The target was mouse ubiquitin-like protein 3.

Target sequence: MSSHVPADMINLRLILVSGKTKEFLFSPNDSASDIAKHVYDNWPMDWEEEQVSSPNILRLIYQGRFLHGNVTLGALKLPFGKTTVMHLVARETLPEPNSQGQRNREKTGESNCC

Starting antibody Fv, with each chain numbered sequentially: VH: EVQLVQSGAEVKKPGSSVKVSCKASGYSILYYITHWVRQAPGQGLEWIGEILAIINHTNYNQKFKDRATLTVDKSTSTAYMELSSLRSEDTAVYYCARIIGEDGEGLVFGIWGQGTLVTVSS VL: DIQMTQSPSSVSASVGDRVTITCKASQGISNDLAWYQQKPGKSPKLLIYAAGTRASGVPSRFSDSGSGTDFTLTISSLQPEDFATYFCQQYYDSTATFGGGTKVEIK

The predicted pose of the binder on its target:
Amino acid sequence: MSSHVPADMINLRLILVSGKTKEFLFSPNDSASDIAKHVYDNWPMDWEEEQVSSPNILRLIYQGRFLHGNVTLGALKLPFGKTTVMHLVARETLPEPNSQGQRNREKTGESNCC
Amino acid sequence: EVQLVQSGAEVKKPGSSVKVSCKASGYSILYYITHWVRQAPGQGLEWIGEILAIINHTNYNQKFKDRATLTVDKSTSTAYMELSSLRSEDTAVYYCARIIGEDGEGLVFGIWGQGTLVTVSS
Amino acid sequence: DIQMTQSPSSVSASVGDRVTITCKASQGISNDLAWYQQKPGKSPKLLIYAAGTRASGVPSRFSDSGSGTDFTLTISSLQPEDFATYFCQQYYDSTATFGGGTKVEIK
Repeated sequence: MSSHVPADMINLRLILVSGKTKEFLFSPNDSASDIAKHVYDNWPMDWEEEQVSSPNILRLIYQGRFLHGNVTLGALKLPFGKTTVMHLVARETLPEPNSQGQRNREKTGESNCC
Repeated sequence: EVQLVQSGAEVKKPGSSVKVSCKASGYSILYYITHWVRQAPGQGLEWIGEILAIINHTNYNQKFKDRATLTVDKSTSTAYMELSSLRSEDTAVYYCARIIGEDGEGLVFGIWGQGTLVTVSS
Repeated sequence: DIQMTQSPSSVSASVGDRVTITCKASQGISNDLAWYQQKPGKSPKLLIYAAGTRASGVPSRFSDSGSGTDFTLTISSLQPEDFATYFCQQYYDSTATFGGGTKVEIK
């Protein structure tokens, strides 16, 4: 177990556009939406200037791609016991992709990421 | 409506550089990956690379990694592709493109600029 | 790199004909294939992606099939406006690779 991360958990280091960072522990069953809501509900004290009005405008970026809200960390096959870096950004305008494209991304997971 | 409008055609000498612009309107260029693709006369399409400005992310086709530079000017909503050490085989129409949705198919090009012809000749 | 081999390079057909274009990947790419139409002097236009998802406004005469390595675009009843070059593109890895194109000529 490296970096004191539980063997059954995934450690995320989240980076804001401001450059501020914080680490959070999640399970492989947590979706991008679950993570955004958790961080919103547990907003770090030193991130006060970056506070957002709703968890719904928070998005995760992994390897240069926005994650769909329903993508789980387990679907990304992230290593347990290691730190994974993601960006957390506020995105206030979120037009839905067409429903066919959204559905196909959910089925394949990896097409949404790359 | 969503549009990508590119700079005009250019004629360049071998060994020089070209910088093609791509102005986005109807959306925030900061939050969408902008891709660059080229097409030599009578030939197929070749992906050059991508940029997501909000996090300063770039990814390049290995063929172009040493010569291509992608940037975004947030204040003018304009993406740029610069290609250096030009050769005659770099003669092509250069396109900017955006993905079909915000968090959808990251390399599925739903919106295209009109193209910029770059001619490299002595 | 994943190579995309497209065939035929050209086809001549009459209005109303069924036209089939094939695309083969050098390795499995699941369903991560897109099809584009390009008319002379114009930018490419997205037709189909993600295993049969038609882009907005694409007529139902355009369909695709296949998975893994072998993919097919079908135009069920060729129309005069379908004169164009067609390209496949994989997006399975973090890069994009295009097929060489198929020119469809209307007679």

All structures and binding effects described here were computed by a structure prediction model, and none was measured in the laboratory.

## Candidate 1: VH 103 and VL 94

The first candidate carried tyrosine in place of VH Asp103, which lay against target Phe66, and tryptophan in place of VL Ser94, which grazed target Arg65. Predicted binding was unchanged, so the start remained the working design. The tyrosine spread across target Leu67, His68, Leu94, Pro95 and Pro97, and the tryptophan reached target Tyr62, Gln63 and Arg65. Contacts lost by VH Tyr31 and Leu52 may have offset these gains.

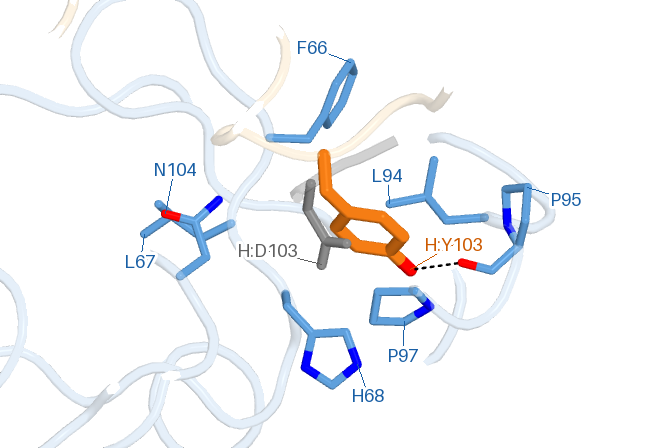
Tyrosine (orange) in place of VH Asp103 (gray), with target residues including Phe66, His68 and Pro95 in blue. These views use one predicted model apiece and draw its polar contacts as dashes; some don't hold up in repeat predictions, and the text doesn't count them.

## Candidate 2: VH 107 and VL 91

Glutamine went in place of VH Leu107, which only brushed target Arg65, and isoleucine in place of VL Tyr91, which had no consistent partner. Predicted binding improved, and both substitutions were kept. The pose shifted, but the glutamine still only brushed the arginine and the isoleucine found no lasting contact, leaving the gain unexplained.

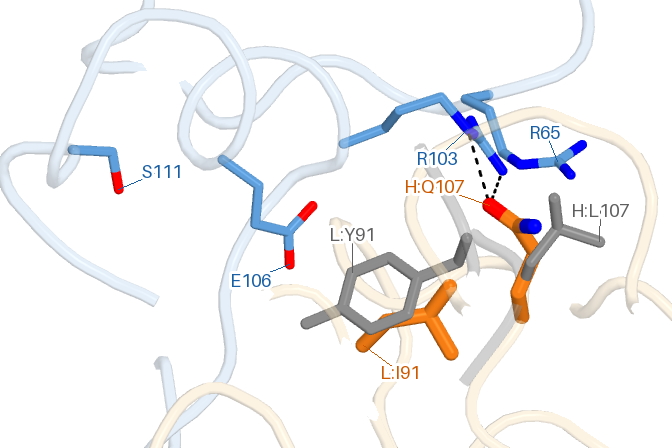
Glutamine in place of VH Leu107 and isoleucine in place of VL Tyr91, with target Arg65, Arg103, Glu106 and Ser111.

## Candidate 3: VL 92

Here glutamate stood in place of VL Tyr92, a CDR-L3 residue that scarcely reached target Lys107. This left predicted binding unchanged, and the tyrosine stayed. The glutamate formed a salt bridge with target Arg105, which may have done little more than repay the cost of taking both charges out of water.

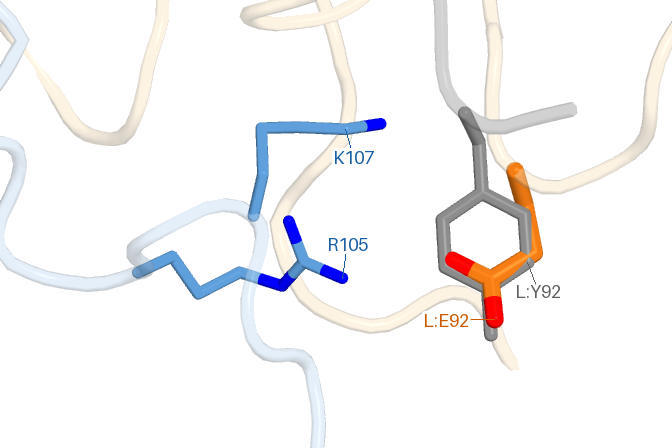
Glutamate in place of VL Tyr92, with target Arg105 and Lys107.

## Candidate 4: VH 57

In CDR-H2, tryptophan was tried in place of VH His57, which rested on target Gly64. With predicted binding improved, it joined the working design. The indole covered target Gln63 as well as Gly64, and VH Leu52 also settled against that glycine. Glycine leaves its backbone accessible to a flat ring, so closer packing plausibly helped in this background.

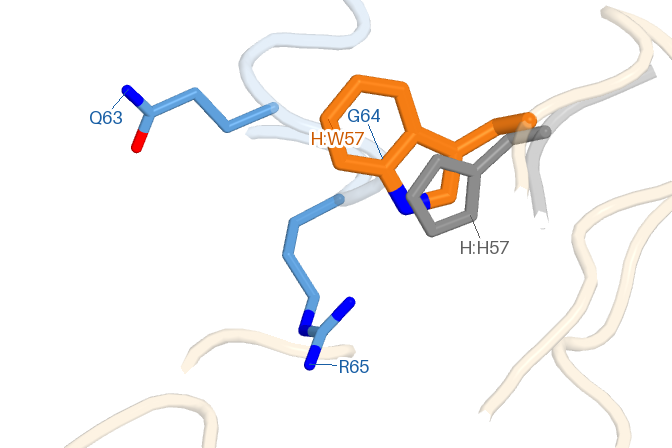
Tryptophan in place of VH His57, with target Gln63, Gly64 and Arg65.

## Candidate 5: VH 102 and VL 91

Proline in place of VH Glu102 was combined with the original tyrosine in place of VL Ile91. The glutamate had paired with target Arg59 and touched Leu94, while the isoleucine had no regular partner. No change in predicted binding followed, and neither substitution was retained. The proline met target Pro97, the tyrosine met target Arg105, and VH Asp103 paired with target Arg91, perhaps making up for the lost salt bridge.

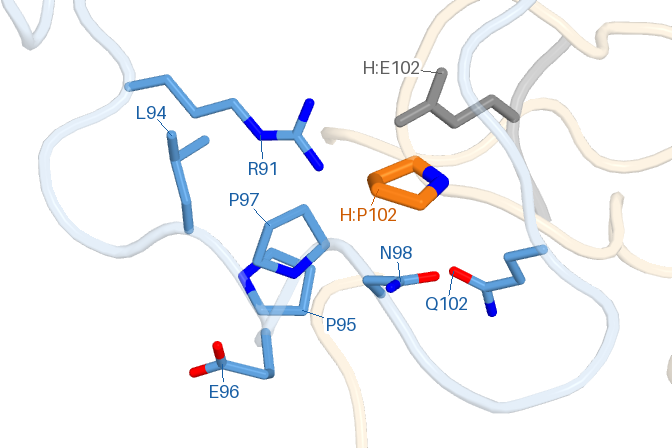
Proline in place of VH Glu102, with target residues including Arg91, Leu94 and Pro97.

## Candidate 6: VH 32 and VH 102

This candidate had asparagine in place of VH Tyr32 and leucine in place of VH Glu102. The tyrosine had lain on target Pro95 and hydrogen-bonded to the Glu96 backbone, while the glutamate held target Arg59 and Leu94. Predicted binding was reduced, and the pair was dropped. The leucine touched target Leu94 and Thr108, but the asparagine only skimmed target Arg91. Since other candidates tolerated losing the glutamate, the missing aromatic ring seemed the likelier cause, though it was never tested alone.

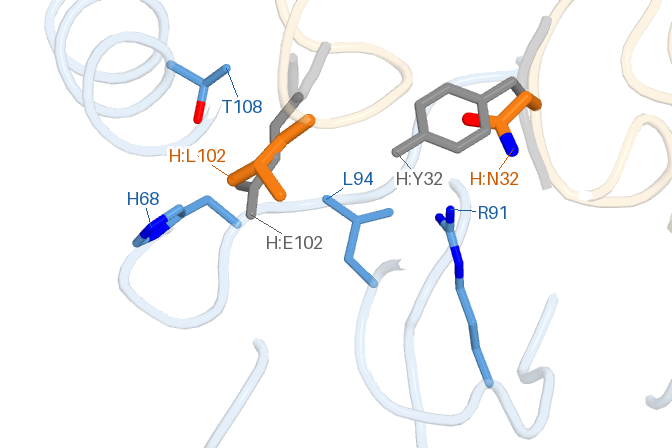
Asparagine in place of VH Tyr32 and leucine in place of VH Glu102, with target Arg91, Leu94 and Thr108, the old binder overlaid on the new pose.

## Candidate 7: VH 52

Glutamine was put in place of VH Leu52, which nestled among target Ile61, Gly64 and Phe66. Predicted binding held level, so the leucine remained. The glutamine hydrogen-bonded to the target Gly64 backbone but gave up both hydrophobic partners, and VH Ile54 left target Val17. New interactions, including a salt bridge from VH Glu50 to target Arg105, may have balanced the lost packing.

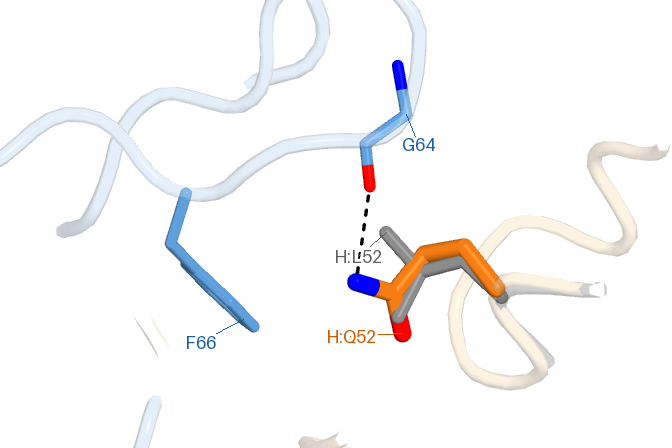
Glutamine in place of VH Leu52, with target Gly64 and Phe66, the old binder overlaid on the new pose.

## Candidate 8: VH 33 and VH 106

Next came asparagine in place of VH Ile33, which leaned on target Arg65, and serine in place of VH Gly106, which made no persistent contact. The pair improved predicted binding and was carried forward. The asparagine hydrogen-bonded to the backbone of target Gly64, whereas the serine hardly reached target Arg65. Satisfying a backbone polar group was a reasonable explanation, but the two contributions could not be separated.

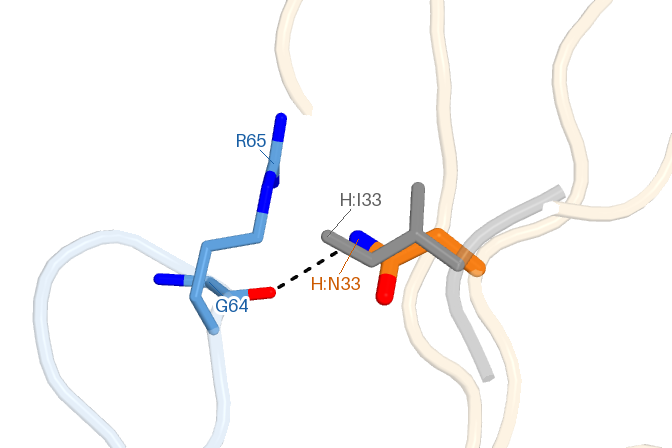
Asparagine in place of VH Ile33, with target Gly64 and Arg65.

## Candidate 9: VH 102 and VH 104

CDR-H3 received tyrosine in place of VH Glu102, by now paired with target Arg91 and touching Pro95, and aspartate in place of VH Gly104, which grazed target Phe66 and His68. Predicted binding stayed about the same, and neither was adopted. The tyrosine lay against target Phe66, Leu94 and Pro97, and the aspartate paired with target Arg103. Exchanging one salt bridge for another may have been an even trade.

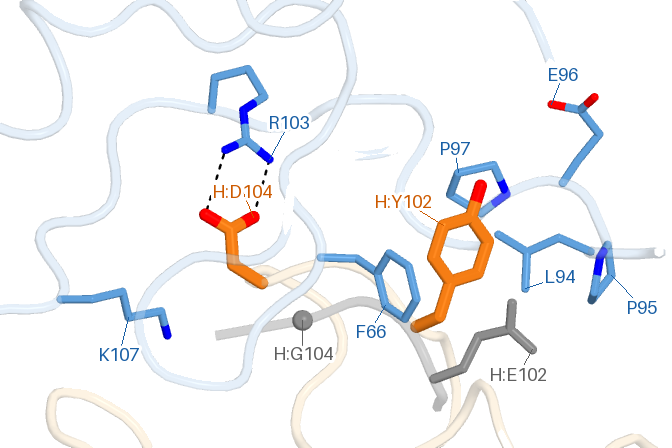
Tyrosine in place of VH Glu102 and aspartate in place of VH Gly104, with target residues including Phe66, Leu94, Pro97 and Arg103.

## Candidate 10: VH 33

Histidine was tried in place of VH Asn33, the hydrogen-bond partner of the target Gly64 backbone. It made no appreciable difference to predicted binding, and the asparagine stayed. The histidine preserved that bond and added one to target Arg65, although VH Tyr31 and Leu52 lost some packing. Either modestly sized polar residue apparently suited the site.

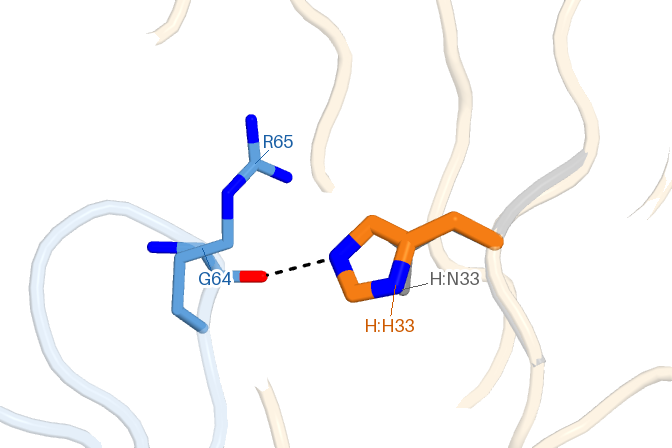
Histidine in place of VH Asn33, with target Gly64 and Arg65, the old binder overlaid on the new pose.

## Candidate 11: VH 57

Asparagine went in place of VH Trp57, which covered target Gln63 and Gly64. Predicted binding was unchanged, and the working design kept its tryptophan. The asparagine touched only the glycine, but in the shifted pose VH Ser28 and Tyr31 gained hydrogen bonds around target Ala90 and Glu92. These may have compensated, so the large ring appeared dispensable by this stage.

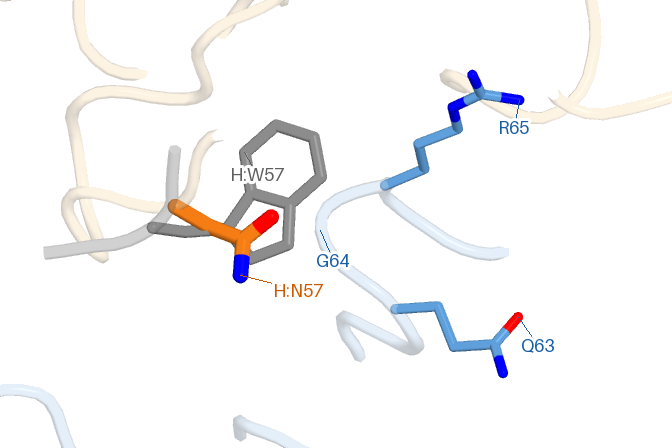
Asparagine in place of VH Trp57, with target Gln63, Gly64 and Arg65.

## Candidate 12: VH 102

Proline in place of VH Glu102 now appeared alone, removing a side chain that touched target Pro95 and formed a salt bridge with Arg91. Predicted binding improved slightly, and the proline was kept. It sat against target Arg91 and Leu94 while VH Asp103 took over the salt bridge, and VH Tyr32 and Ile100 gained packing. Proline may have steadied the loop. Its neutral showing in candidate 5, with different residues elsewhere, suggested that any benefit depended on context.

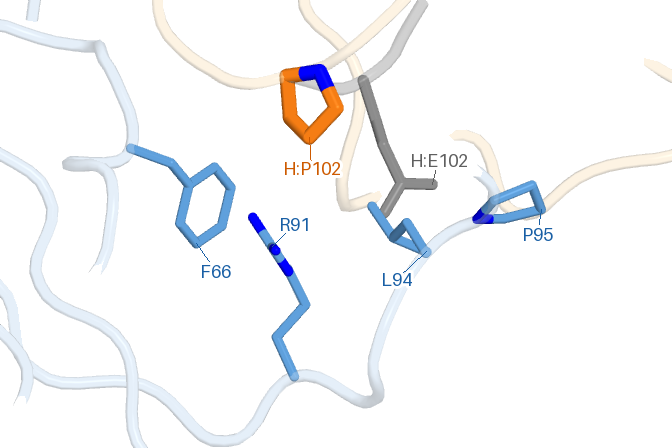
Proline in place of VH Glu102, with target Phe66, Arg91, Leu94 and Pro95.

## Candidate 13: VH 33 and VL 53

Tryptophan in place of VH Asn33 came with glutamine in place of VL Thr53. The asparagine had bonded to the target Gly64 backbone, and the threonine had lightly touched target Ser99, Gln102 and Arg103. Predicted binding was greatly reduced, and both were discarded. The tryptophan retained the backbone bond and reached target Lys107, but the Fv adopted a different pose, with the glutamine still peripheral. The indole was probably too bulky for the earlier arrangement, although the glutamine's role could not be excluded.

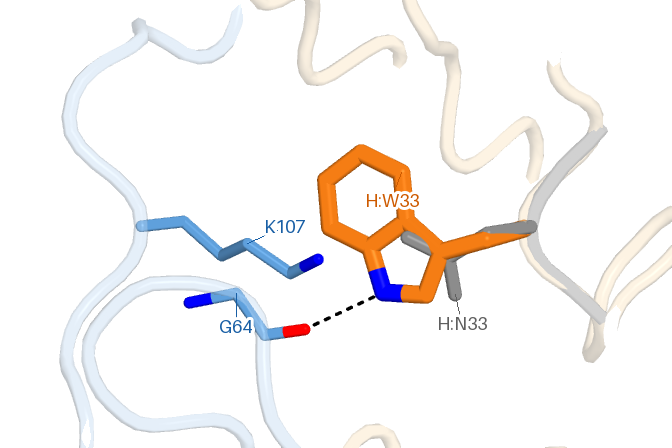
Tryptophan in place of VH Asn33, with target Gly64 and Lys107, the old binder overlaid on the new pose.

## Candidate 14: VL 32

Lysine in place of VL Asp32 reversed the charge of a CDR-L1 residue hydrogen-bonded to target Ser111. Predicted binding was essentially unaffected, and the aspartate remained. The lysine found no stable partner, and the VL framework let go of target Arg105. New hydrogen bonds from VH Arg98 and VL Ser56 to target Gln100 and Gly101, respectively, may have made up the difference.

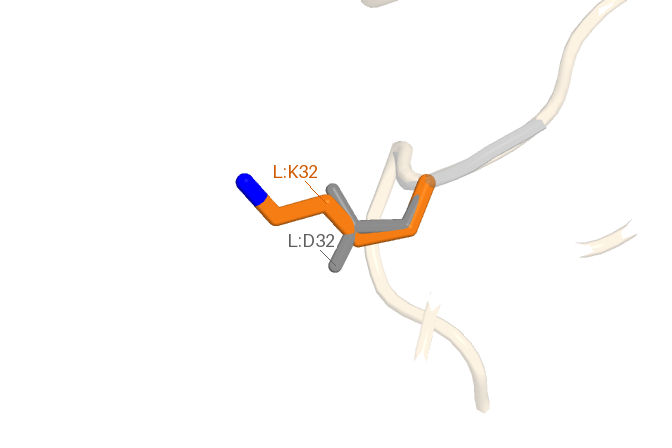
Lysine in place of VL Asp32, the old binder overlaid on the new pose, with no target residue near enough to draw.

## Candidate 15: VH 103 and VL 32

This candidate combined glutamate in place of VH Asp103, which touched target His68 and paired with Arg91, and histidine in place of VL Asp32, the partner of target Ser111. Predicted binding was unchanged, as was the working design. The longer acid kept both contacts and added target Phe66, while the histidine merely brushed target Glu110. A little extra packing may have offset the lost hydrogen bond.

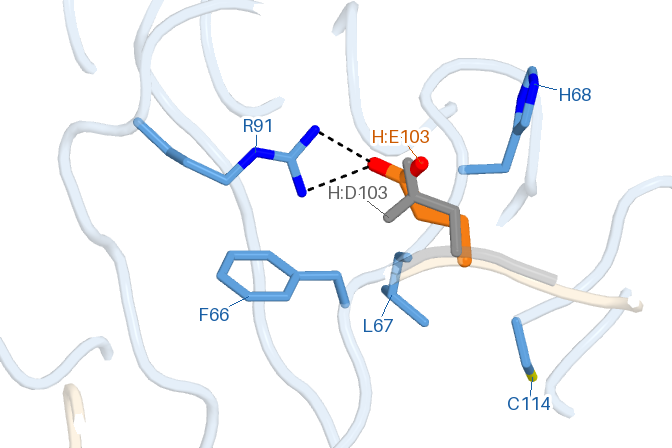
Glutamate in place of VH Asp103, with target residues including Phe66, His68 and Arg91.

## Candidate 16: VH 31

Phenylalanine in place of VH Tyr31 removed the hydroxyl from a ring lying against target Phe66 and Arg91. Predicted binding remained about level, and the substitution was not kept. The new ring held both partners and added target Leu94, which VH Pro102 released. The hydroxyl therefore seemed to contribute little.

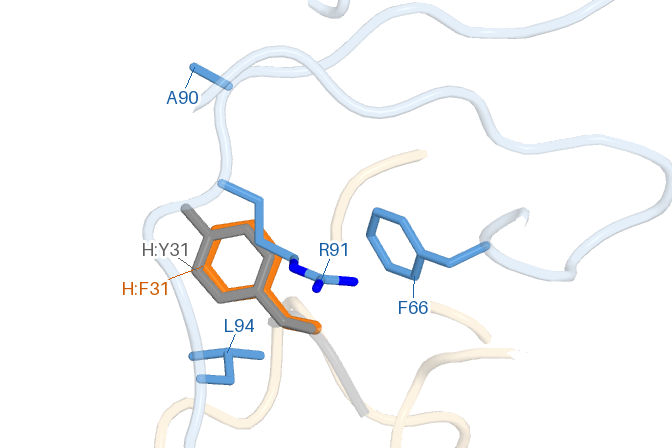
Phenylalanine in place of VH Tyr31, with target Phe66, Ala90, Arg91 and Leu94.

## What the predictions favored

Candidate 12 ranked best overall, with a confidently modelled interface and predicted binding greatly improved over the start. It carried VH Asn33, Trp57, Pro102, Ser106 and Gln107, together with VL Ile91.

Final sequence: VH: EVQLVQSGAEVKKPGSSVKVSCKASGYSILYYNTHWVRQAPGQGLEWIGEILAIINWTNYNQKFKDRATLTVDKSTSTAYMELSSLRSEDTAVYYCARIIGPDGESQVFGIWGQGTLVTVSS VL: DIQMTQSPSSVSASVGDRVTITCKASQGISNDLAWYQQKPGKSPKLLIYAAGTRASGVPSRFSDSGSGTDFTLTISSLQPEDFATYFCQQIYDSTATFGGGTKVEIK

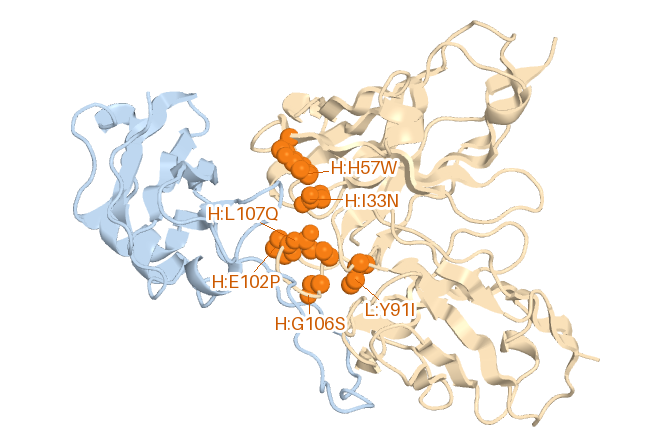
The final complex, with the target pale blue, the binder pale orange and side chains that differ from the start as orange spheres.

The predictions favored a binder that met target Gly64 and Arg65 with polar groups: asparagine or histidine at VH 33 for the glycine backbone, and VH Glu50 and Gln107 for the arginine. Alongside, hydrophobic VH Leu52, Ile54 and Ile55 covered target Val17, Ile61, Phe66, His87 and Val89, although glutamine was tolerated at VH 52. At VH 57, tryptophan outranked histidine, but asparagine later matched it.

Around target Arg91 and Leu94, the preferred arrangement had aromatic rings at VH 31 and 32, proline by a small margin at VH 102, and either acid at VH 103. The target's basic Arg103, Arg105 and Lys107 were met by VH Glu105 and VL Asp64, but further salt bridges to that stretch brought no predicted gain. The substitutions to avoid, each inferred from a paired change, were a very bulky residue at VH 33 and removal of the ring at VH 32.